Engineer: The target is glutaredoxin, and its sequence is MMNHYTIYTMPNCPHCVAAKELFKRDGLQFTEITEFTKEELIGRVGPVRTLPQILIENGEGVHHIGGFTDLQAFRAGKLDTLRKIA
The starting binder is a nanobody, each chain being numbered straight through from its first residue: QVQLVESGGGSVQAGGSLRLSCAASGNTSSIIAVGWFRQAPGKEREGVAALFILLGRTYYADSVKGRFTVSLDNAKNTVYLQMNSLKPEDTALYYCAAATRIRSLRFLKAGSYNYWGQGTQVTVSA

In silico complex, binder last:
Amino acid sequence: MMNHYTIYTMPNCPHCVAAKELFKRDGLQFTEITEFTKEELIGRVGPVRTLPQILIENGEGVHHIGGFTDLQAFRAGKLDTLRKIA
Amino acid sequence: QVQLVESGGGSVQAGGSLRLSCAASGNTSSIIAVGWFRQAPGKEREGVAALFILLGRTYYADSVKGRFTVSLDNAKNTVYLQMNSLKPEDTALYYCAAATRIRSLRFLKAGSYNYWGQGTQVTVSA
Repeated sequence: MMNHYTIYTMPNCPHCVAAKELFKRDGLQFTEITEFTKEELIGRVGPVRTLPQILIENGEGVHHIGGFTDLQAFRAGKLDTLRKIA
Repeated sequence: QVQLVESGGGSVQAGGSLRLSCAASGNTSSIIAVGWFRQAPGKEREGVAALFILLGRTYYADSVKGRFTVSLDNAKNTVYLQMNSLKPEDTALYYCAAATRIRSLRFLKAGSYNYWGQGTQVTVSA
């Protein structure tokens, strides 16, 4: 199964747009979630204050990458805790 | 807090079918995945099937692929495990489990799940 990204977004969010552009540019499969409460997101991924928030799923599990800057670091191979996913 | 109650277990002959139910209550909107696990006497607990509710994706152990199907009824907050073409080696205590966190969630690994039911027995005779 190919990796699949999930991105939590809101309207008028430049980093959300940038993250989706990165997904499209690199041909990455993703799902956008726009309907959620802050309490739901924090319960799922921990105390985050920003959007976007990004998950990666493979055939065995799902992991929280973080926000846009974390996505950039992950794609550049700089997030040690997530290197095992690929 | 989430509470899970399994039902639908029982005895059937090989080749038969059973449908297990896992009814969830409490803070059910926090649930992101439901897994079915089983433990036979003298064996380790193993992941059988899982539903990633967030994306509606399903995962199965190789030993049950094509025979078992997991599904969700959102209106009833209930996850089902349809078990077809049952074999004696499917005999086990079956558990429903829920995960509410995505730090690192492996769908068929028990350690990823933070709420558990008490189990329902499935016995398949030859």
All structures and binding effects discussed here are computed predictions; none has been measured.

Engineer: In what direction, if any, would S to Q at position 104 move binding to the target?

Analyst: No direction; predicted binding stays put, and so does the parent sequence. S104 is in CDR3, where it hydrogen-bonds to target H63. Q104 only brushes H63. Both side chains are polar and uncharged, which may be why the longer one costs nothing visible.

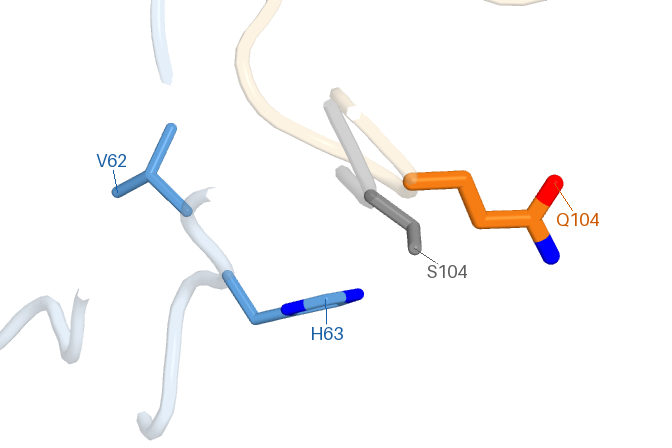
Close-up of S to Q at position 104, with the old side chain in gray, the new one in orange and target residues V62 and H63 in blue. Here and below, any dashes link polar atoms that lie close in one sampled model; the text goes by what most predictions agree on, which may be fewer bonds.

Engineer: Does F to V at position 52 leave binding unchanged?

Analyst: No, predicted binding goes down, by a large margin, so F52 stays. This CDR2 residue rests against target E57 and V62. With V52 the model finds no placement it trusts, so there are no new contacts to read. Valine is smaller and has no aromatic ring, so it probably covers this patch poorly.

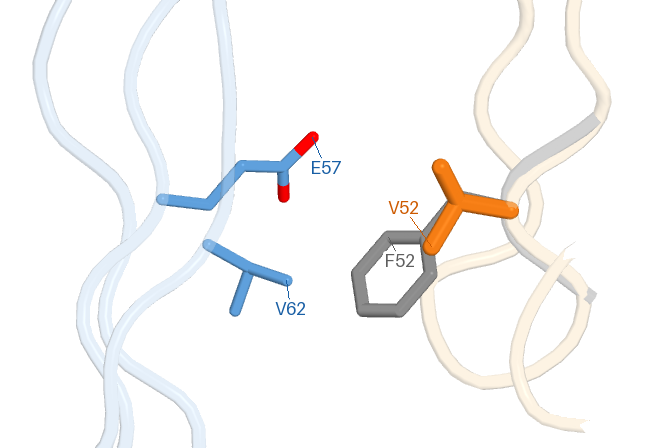
Close-up of F to V at position 52, laid onto the earlier design's pose, with target residues E57 and V62.

Engineer: How does R to H at position 106 alter the way the binder recognises the target?

Analyst: Predicted recognition is unchanged, and the parent sequence stands. R106, in CDR3, forms a salt bridge with target E60. H106 merely grazes E60 and G61. The salt bridge therefore seems to add little by itself, perhaps because it sits among other CDR3 contacts that remain.

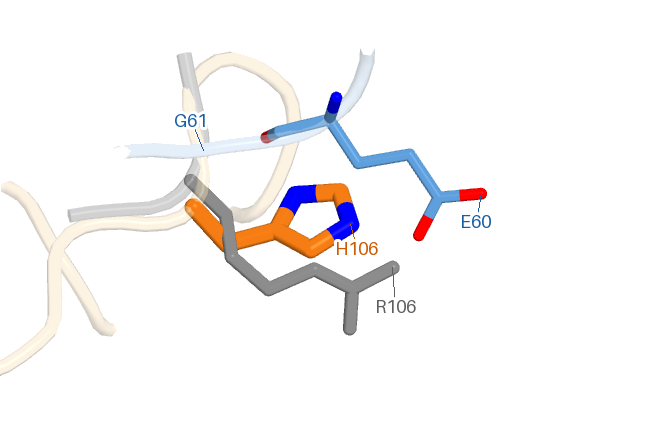
Close-up of R to H at position 106, with target residues E60 and G61.

Engineer: Would it be possible for you to tell me how binding shifts, if at all, with A to V at position 33 plus V to M at position 34?

Analyst: It shifts sharply downward in the predictions, and neither swap is kept. Both residues are in CDR1, and neither has a steady target contact in the parent sequence. The mutant has no reliable pose, so the contacts don't explain the loss. Both new side chains are larger, and they may disturb the loop from within, but the two effects can't be separated.

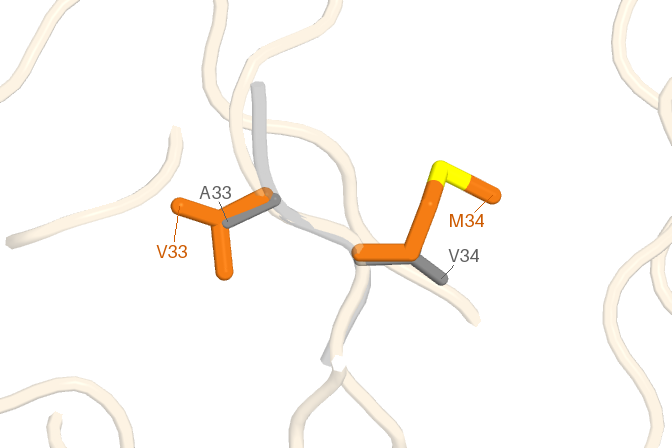
Close-up of A to V at position 33 and V to M at position 34, where no target residue is close enough to be drawn.

Engineer: Classify L to R at position 105 as affinity-enhancing, affinity-reducing or neutral toward the target.

Analyst: Affinity-reducing, and strongly so, by prediction; L105 stays. In CDR3, L105 lies against target V62 and pairs with it backbone to backbone. R105 leaves the model without a dependable pose. A likely reason is that a long, charged side chain is a poor match for greasy V62.

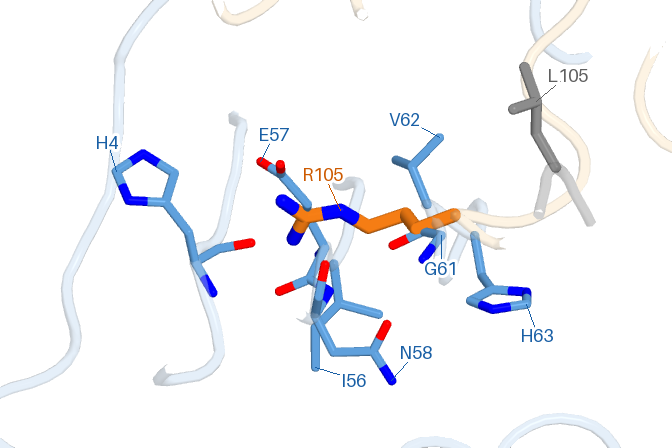
Close-up of L to R at position 105, laid onto the earlier design's pose, with target residues H4, I56, E57, N58, G61, V62 and H63.

Engineer: In what direction, if any, would F to Y at position 52 move binding?

Analyst: Upward, according to the predictions, and Y52 joins the parent sequence. Y52 keeps the contacts F52 makes with target E57 and V62, while F107 in CDR3 now also reaches E57. Tyrosine keeps the aromatic ring and adds a polar hydroxyl, which probably suits a patch that is part charged, part greasy.

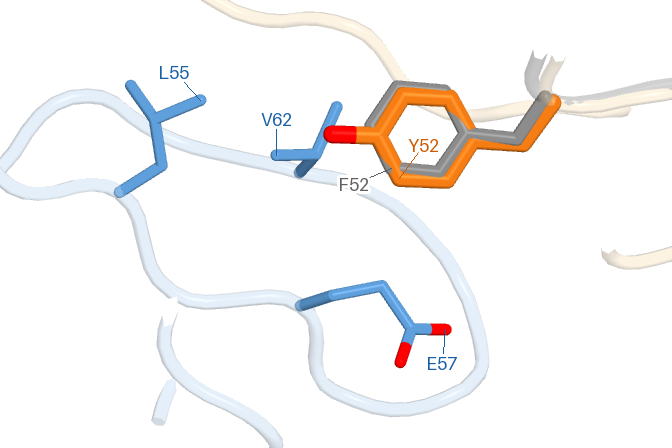
Close-up of F to Y at position 52, with target residues L55, E57 and V62.

Engineer: Does I to W at position 32 leave binding unchanged?

Analyst: No, predicted binding goes down, so I32 stays. This CDR1 residue sits against target R44. W32 gains on paper: it touches R44, V45 and L55 and hydrogen-bonds to the backbone of R44. Meanwhile, the binder's I102 loses L55 and R106 loses its salt bridge with E60. The bulky ring may crowd CDR3.

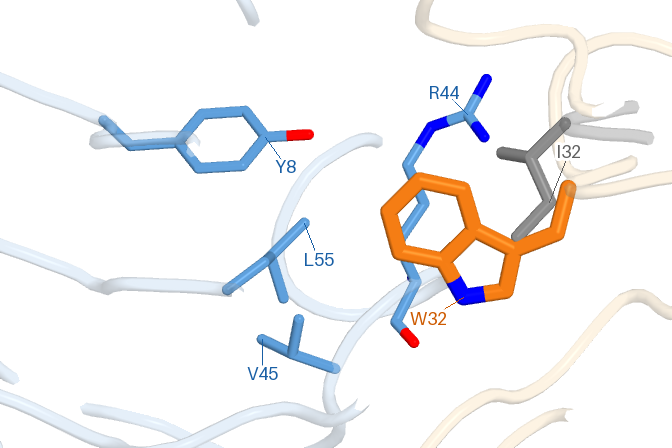
Close-up of I to W at position 32, with target residues Y8, R44, V45 and L55.

Engineer: How does S to L at position 29 together with Y to L at position 59 alter recognition of the target?

Analyst: Recognition is predicted to worsen greatly, and both swaps are dropped. S29 in CDR1 just skims target R44, whereas Y59 in CDR2 hydrogen-bonds to E57 and covers G59. The mutant's pose is too uncertain to read. Leucine can't make a side-chain hydrogen bond, so losing Y59 is a plausible cause, though the pair isn't separated.

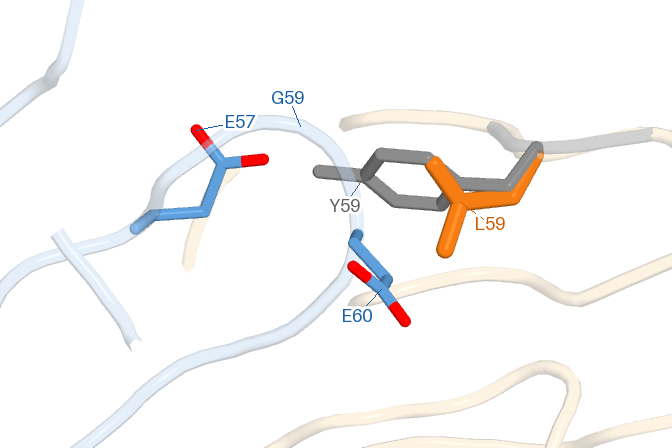
Close-up of Y to L at position 59, laid onto the earlier design's pose, with target residues E57, G59 and E60.

Engineer: Would it be possible for you to tell me how binding shifts, if at all, with Y to F at position 52 plus S to G at position 104?

Analyst: It shifts far downward in the predictions, and the parent sequence keeps Y52 and S104. Y52 lies on target E57 and V62; S104 now lightly touches V62 and H63. No trustworthy pose emerges for the mutant. F52 was workable in the starting design, so the size of this drop isn't explained by the contacts, and neither swap can be singled out.

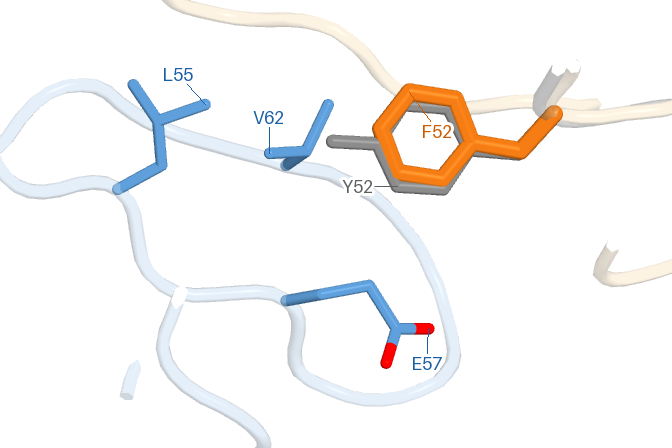
Close-up of Y to F at position 52, laid onto the earlier design's pose, with target residues L55, E57 and V62.

Engineer: Classify Y to W at position 52 as affinity-enhancing, affinity-reducing or neutral.

Analyst: Affinity-reducing, with a large predicted loss; Y52 remains. W52 hydrogen-bonds to target E57 and still covers V62, but no longer lies against E57. Nearby, R57 now leans on E57 and gives up its hydrogen bond to H4. Tryptophan is probably too big here, despite being aromatic.

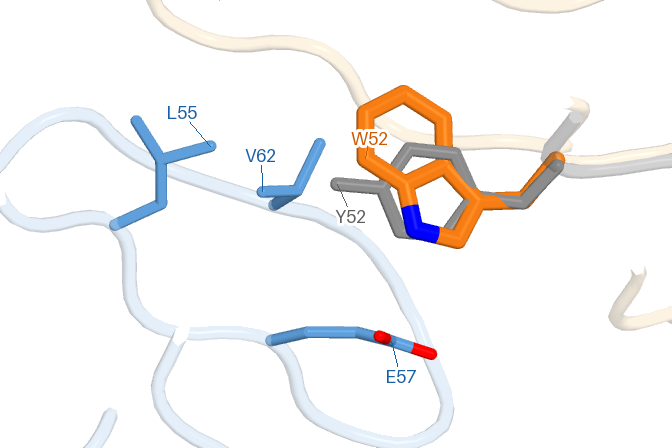
Close-up of Y to W at position 52, with target residues L55, E57 and V62.

Engineer: In what direction, if any, would Y to L at position 52 with L to G at position 54 move binding?

Analyst: Downward, the predictions say, so neither swap is carried forward. L52 holds on to target V62 but loses E57. G54, also in CDR2, loses the contact L54 makes with I33. R57 picks up packing on E57 but drops its hydrogen bond to H4, and F107 gains G59. Both swaps remove side-chain bulk, a likely cost, but their shares are unknown.

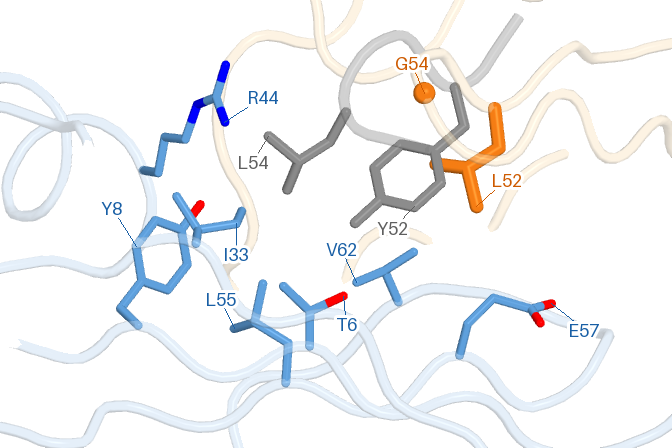
Close-up of Y to L at position 52 and L to G at position 54, with target residues T6, Y8, I33, R44, L55, E57 and V62.

Engineer: Does R to Y at position 57 plus L to S at position 105 leave binding unchanged?

Analyst: No, predicted binding goes down steeply, and the parent sequence stays. R57 in CDR2 bridges to target E57 by charge and hydrogen-bonds to H4; L105 covers V62. The mutant yields no credible pose. Tyrosine lacks the positive charge that E57 attracts, which probably hurts, but the serine swap may share the blame.

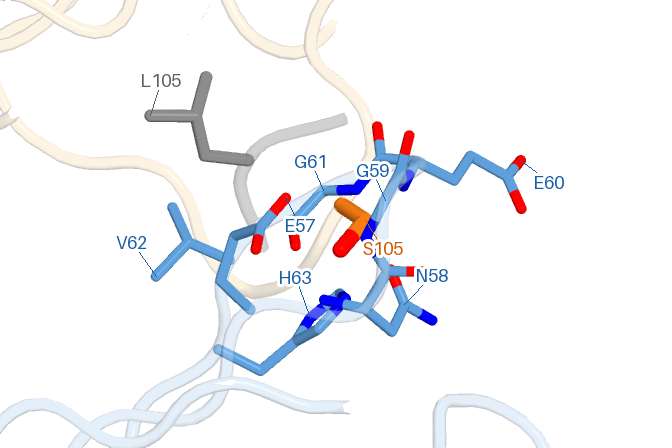
Close-up of L to S at position 105, laid onto the earlier design's pose, with target residues E57, N58, G59, E60, G61, V62 and H63.

Engineer: How does S to G at position 104 with A to P at position 110 alter recognition?

Analyst: Recognition is predicted to improve, and both swaps enter the parent sequence. The contacts don't show why: G104 skims target V62 and H63 just as S104 does, position 110 in CDR3 has no steady target contact either way, and L54 even loses I33. Proline is rigid and might steady the loop, but the gain can't be assigned to either swap.

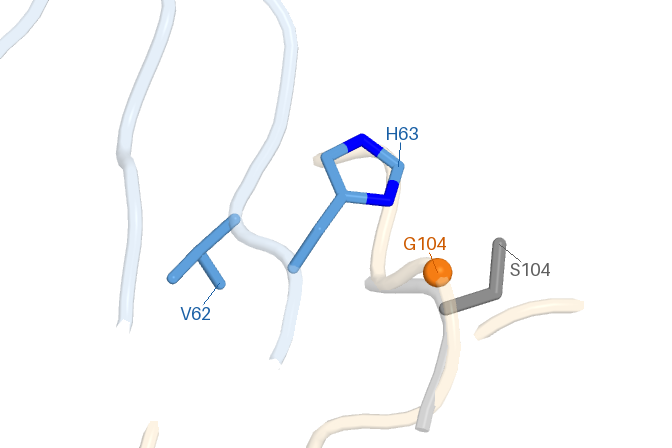
Close-up of S to G at position 104, with target residues V62 and H63.

Engineer: Would it be possible for you to tell me how binding shifts, if at all, with Y to G at position 59 plus T to V at position 100?

Analyst: It shifts downward in the predictions, so Y59 and T100 stay. G59 loses the hydrogen bond to target E57 and the cover over the target's own G59. V100, in CDR3, grazes G43 and R44 as T100 does. Elsewhere, L55 loses E57, and R57 trades packing on H4 for a hydrogen bond to the backbone of M2. The missing tyrosine side chain is the likelier cause, though not a proven one.

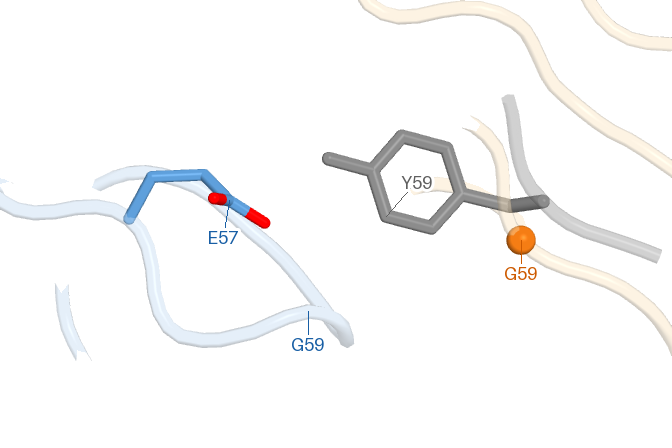
Close-up of Y to G at position 59, with target residues E57 and G59.

Engineer: Classify R to P at position 57 with G to N at position 104 as affinity-enhancing, affinity-reducing or neutral.

Analyst: Affinity-reducing, again by a wide predicted margin; the parent sequence is unchanged. R57 has its salt bridge with target E57 and its contacts with H4, while G104 only skims V62 and H63. The mutant gives no pose worth reading. Proline has no charge to offer E57, a probable factor, but the two swaps aren't separated.

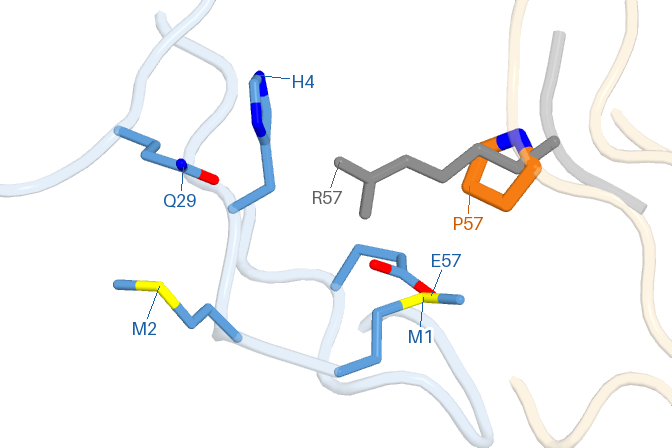
Close-up of R to P at position 57, laid onto the earlier design's pose, with target residues M1, M2, H4, Q29 and E57.

Engineer: In what direction, if any, would L to I at position 55 plus L to F at position 105 move binding?

Analyst: No direction; predicted binding holds level, and neither swap is adopted. I55, in CDR2, keeps L55's contacts with target H4 and E57. F105 keeps the backbone pairing with V62 but not the side-chain packing. R57 moves its hydrogen bond from H4 to the backbone of M2, and the backbone of S29 gains one to R44. Those gains may offset the losses.

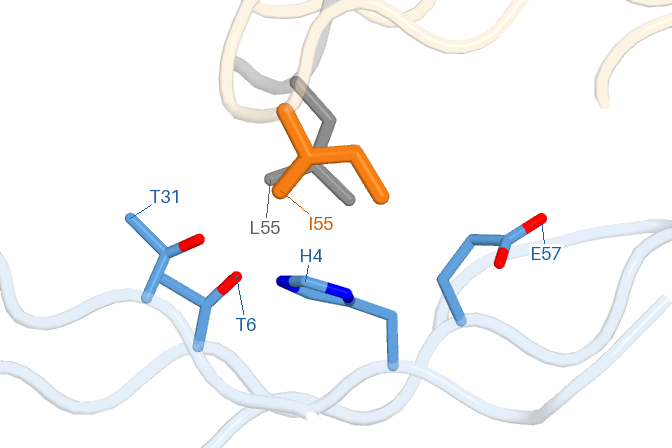
Close-up of L to I at position 55, with target residues H4, T6, T31 and E57.

Engineer: Does L to I at position 55 plus L to Q at position 105 leave binding unchanged?

Analyst: Yes, unchanged as far as the predictions can tell, and the parent sequence stays. I55 again keeps target H4 and E57, and Q105 keeps only the backbone pairing with V62. R57 leaves H4 for M1 and the backbone of M2, and the backbone of S29 again bonds to R44. Q105 is polar but uncharged, which may be why it escapes the penalty seen with R105.

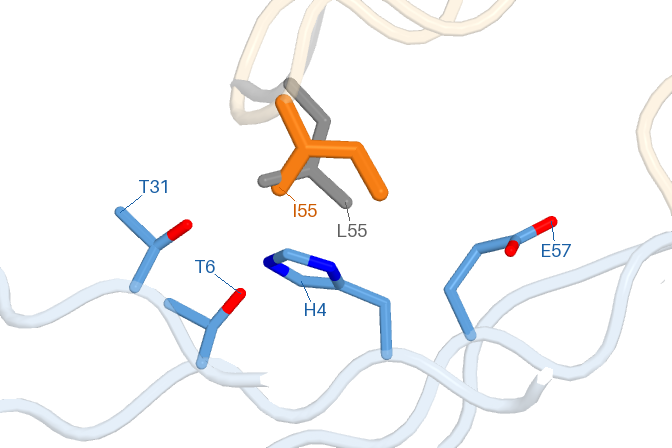
Close-up of L to I at position 55, with target residues H4, T6, T31 and E57.

Engineer: How does L to M at position 55 with G to S at position 104 alter recognition?

Analyst: Recognition is predicted to improve, and both swaps are carried forward. M55 leaves target H4 and E57 and settles on T31. S104 touches V62 and H63 as lightly as G104 did. R57 loses its hydrogen bond to H4 but packs on M1 and E57, and Y59 also reaches M1. Methionine's long, flexible side chain may allow this rearrangement, but the pair shares the credit.

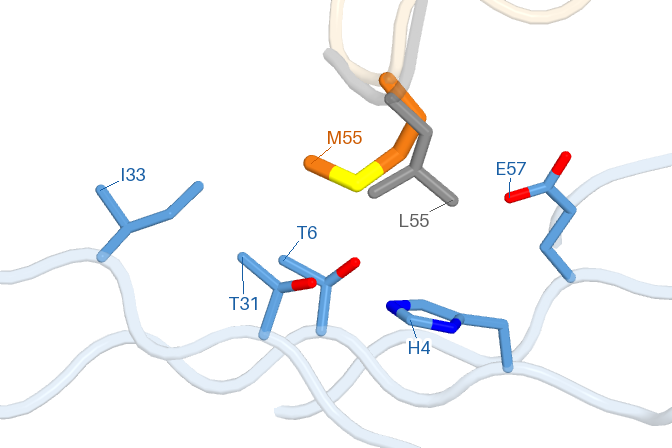
Close-up of L to M at position 55, with target residues H4, T6, T31, I33 and E57.

Engineer: Which sequence comes out best overall?

Analyst: That mutant does, and it is predicted to bind far better than the starting design. It differs from the start by Y52, M55 and P110; position 104 is back to serine. Its sequence is QVQLVESGGGSVQAGGSLRLSCAASGNTSSIIAVGWFRQAPGKEREGVAALYILMGRTYYADSVKGRFTVSLDNAKNTVYLQMNSLKPEDTALYYCAAATRIRSLRFLKPGSYNYWGQGTQVTVSA

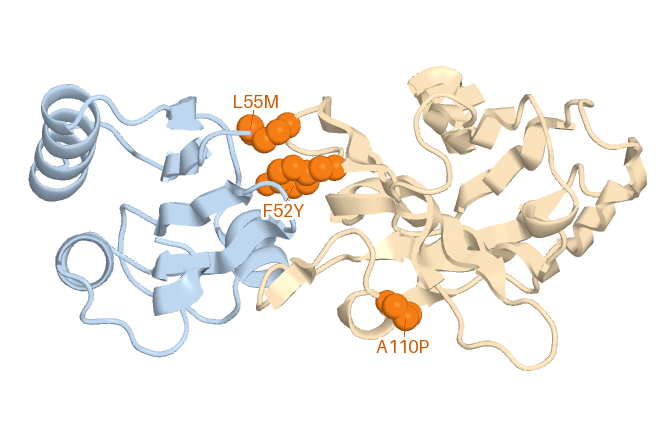
The whole final complex, with the target in pale blue, the binder in pale orange and the side chains that differ from the start as orange spheres.

Engineer: What does this target want from a binder?

Analyst: The predictions favor a CDR2 that pairs aromatic and positively charged side chains with target E57 and its surroundings. Position 52 is the most clearly mapped: tyrosine does best, phenylalanine is workable, and valine and tryptophan alone are heavily penalised. Arginine at 57 supplies the charge facing E57, and tyrosine at 59 supplies a hydrogen bond to it. Every mutant that replaces either one does worse, though always alongside another swap. Position 55 accepts greasy side chains, with methionine in the best design.

In CDR3, position 105 lies on V62 and should not carry a positive charge. Phenylalanine and glutamine hold level there, each tested with isoleucine at 55, so the backbone pairing may matter more than the side chain. I102 and F107 also make many of the contacts but are never varied, so their preferences are untested. Positions 104 and 106 look forgiving: glutamine at 104 and histidine at 106 each change little alone. Proline at 110 is worth keeping, although its own share is unproven.

In CDR1, the predictions favor a modest greasy residue at 32 over tryptophan, and leaving 33 and 34 alone even though they don't touch the target. More contacts don't guarantee a better prediction, as W32 shows.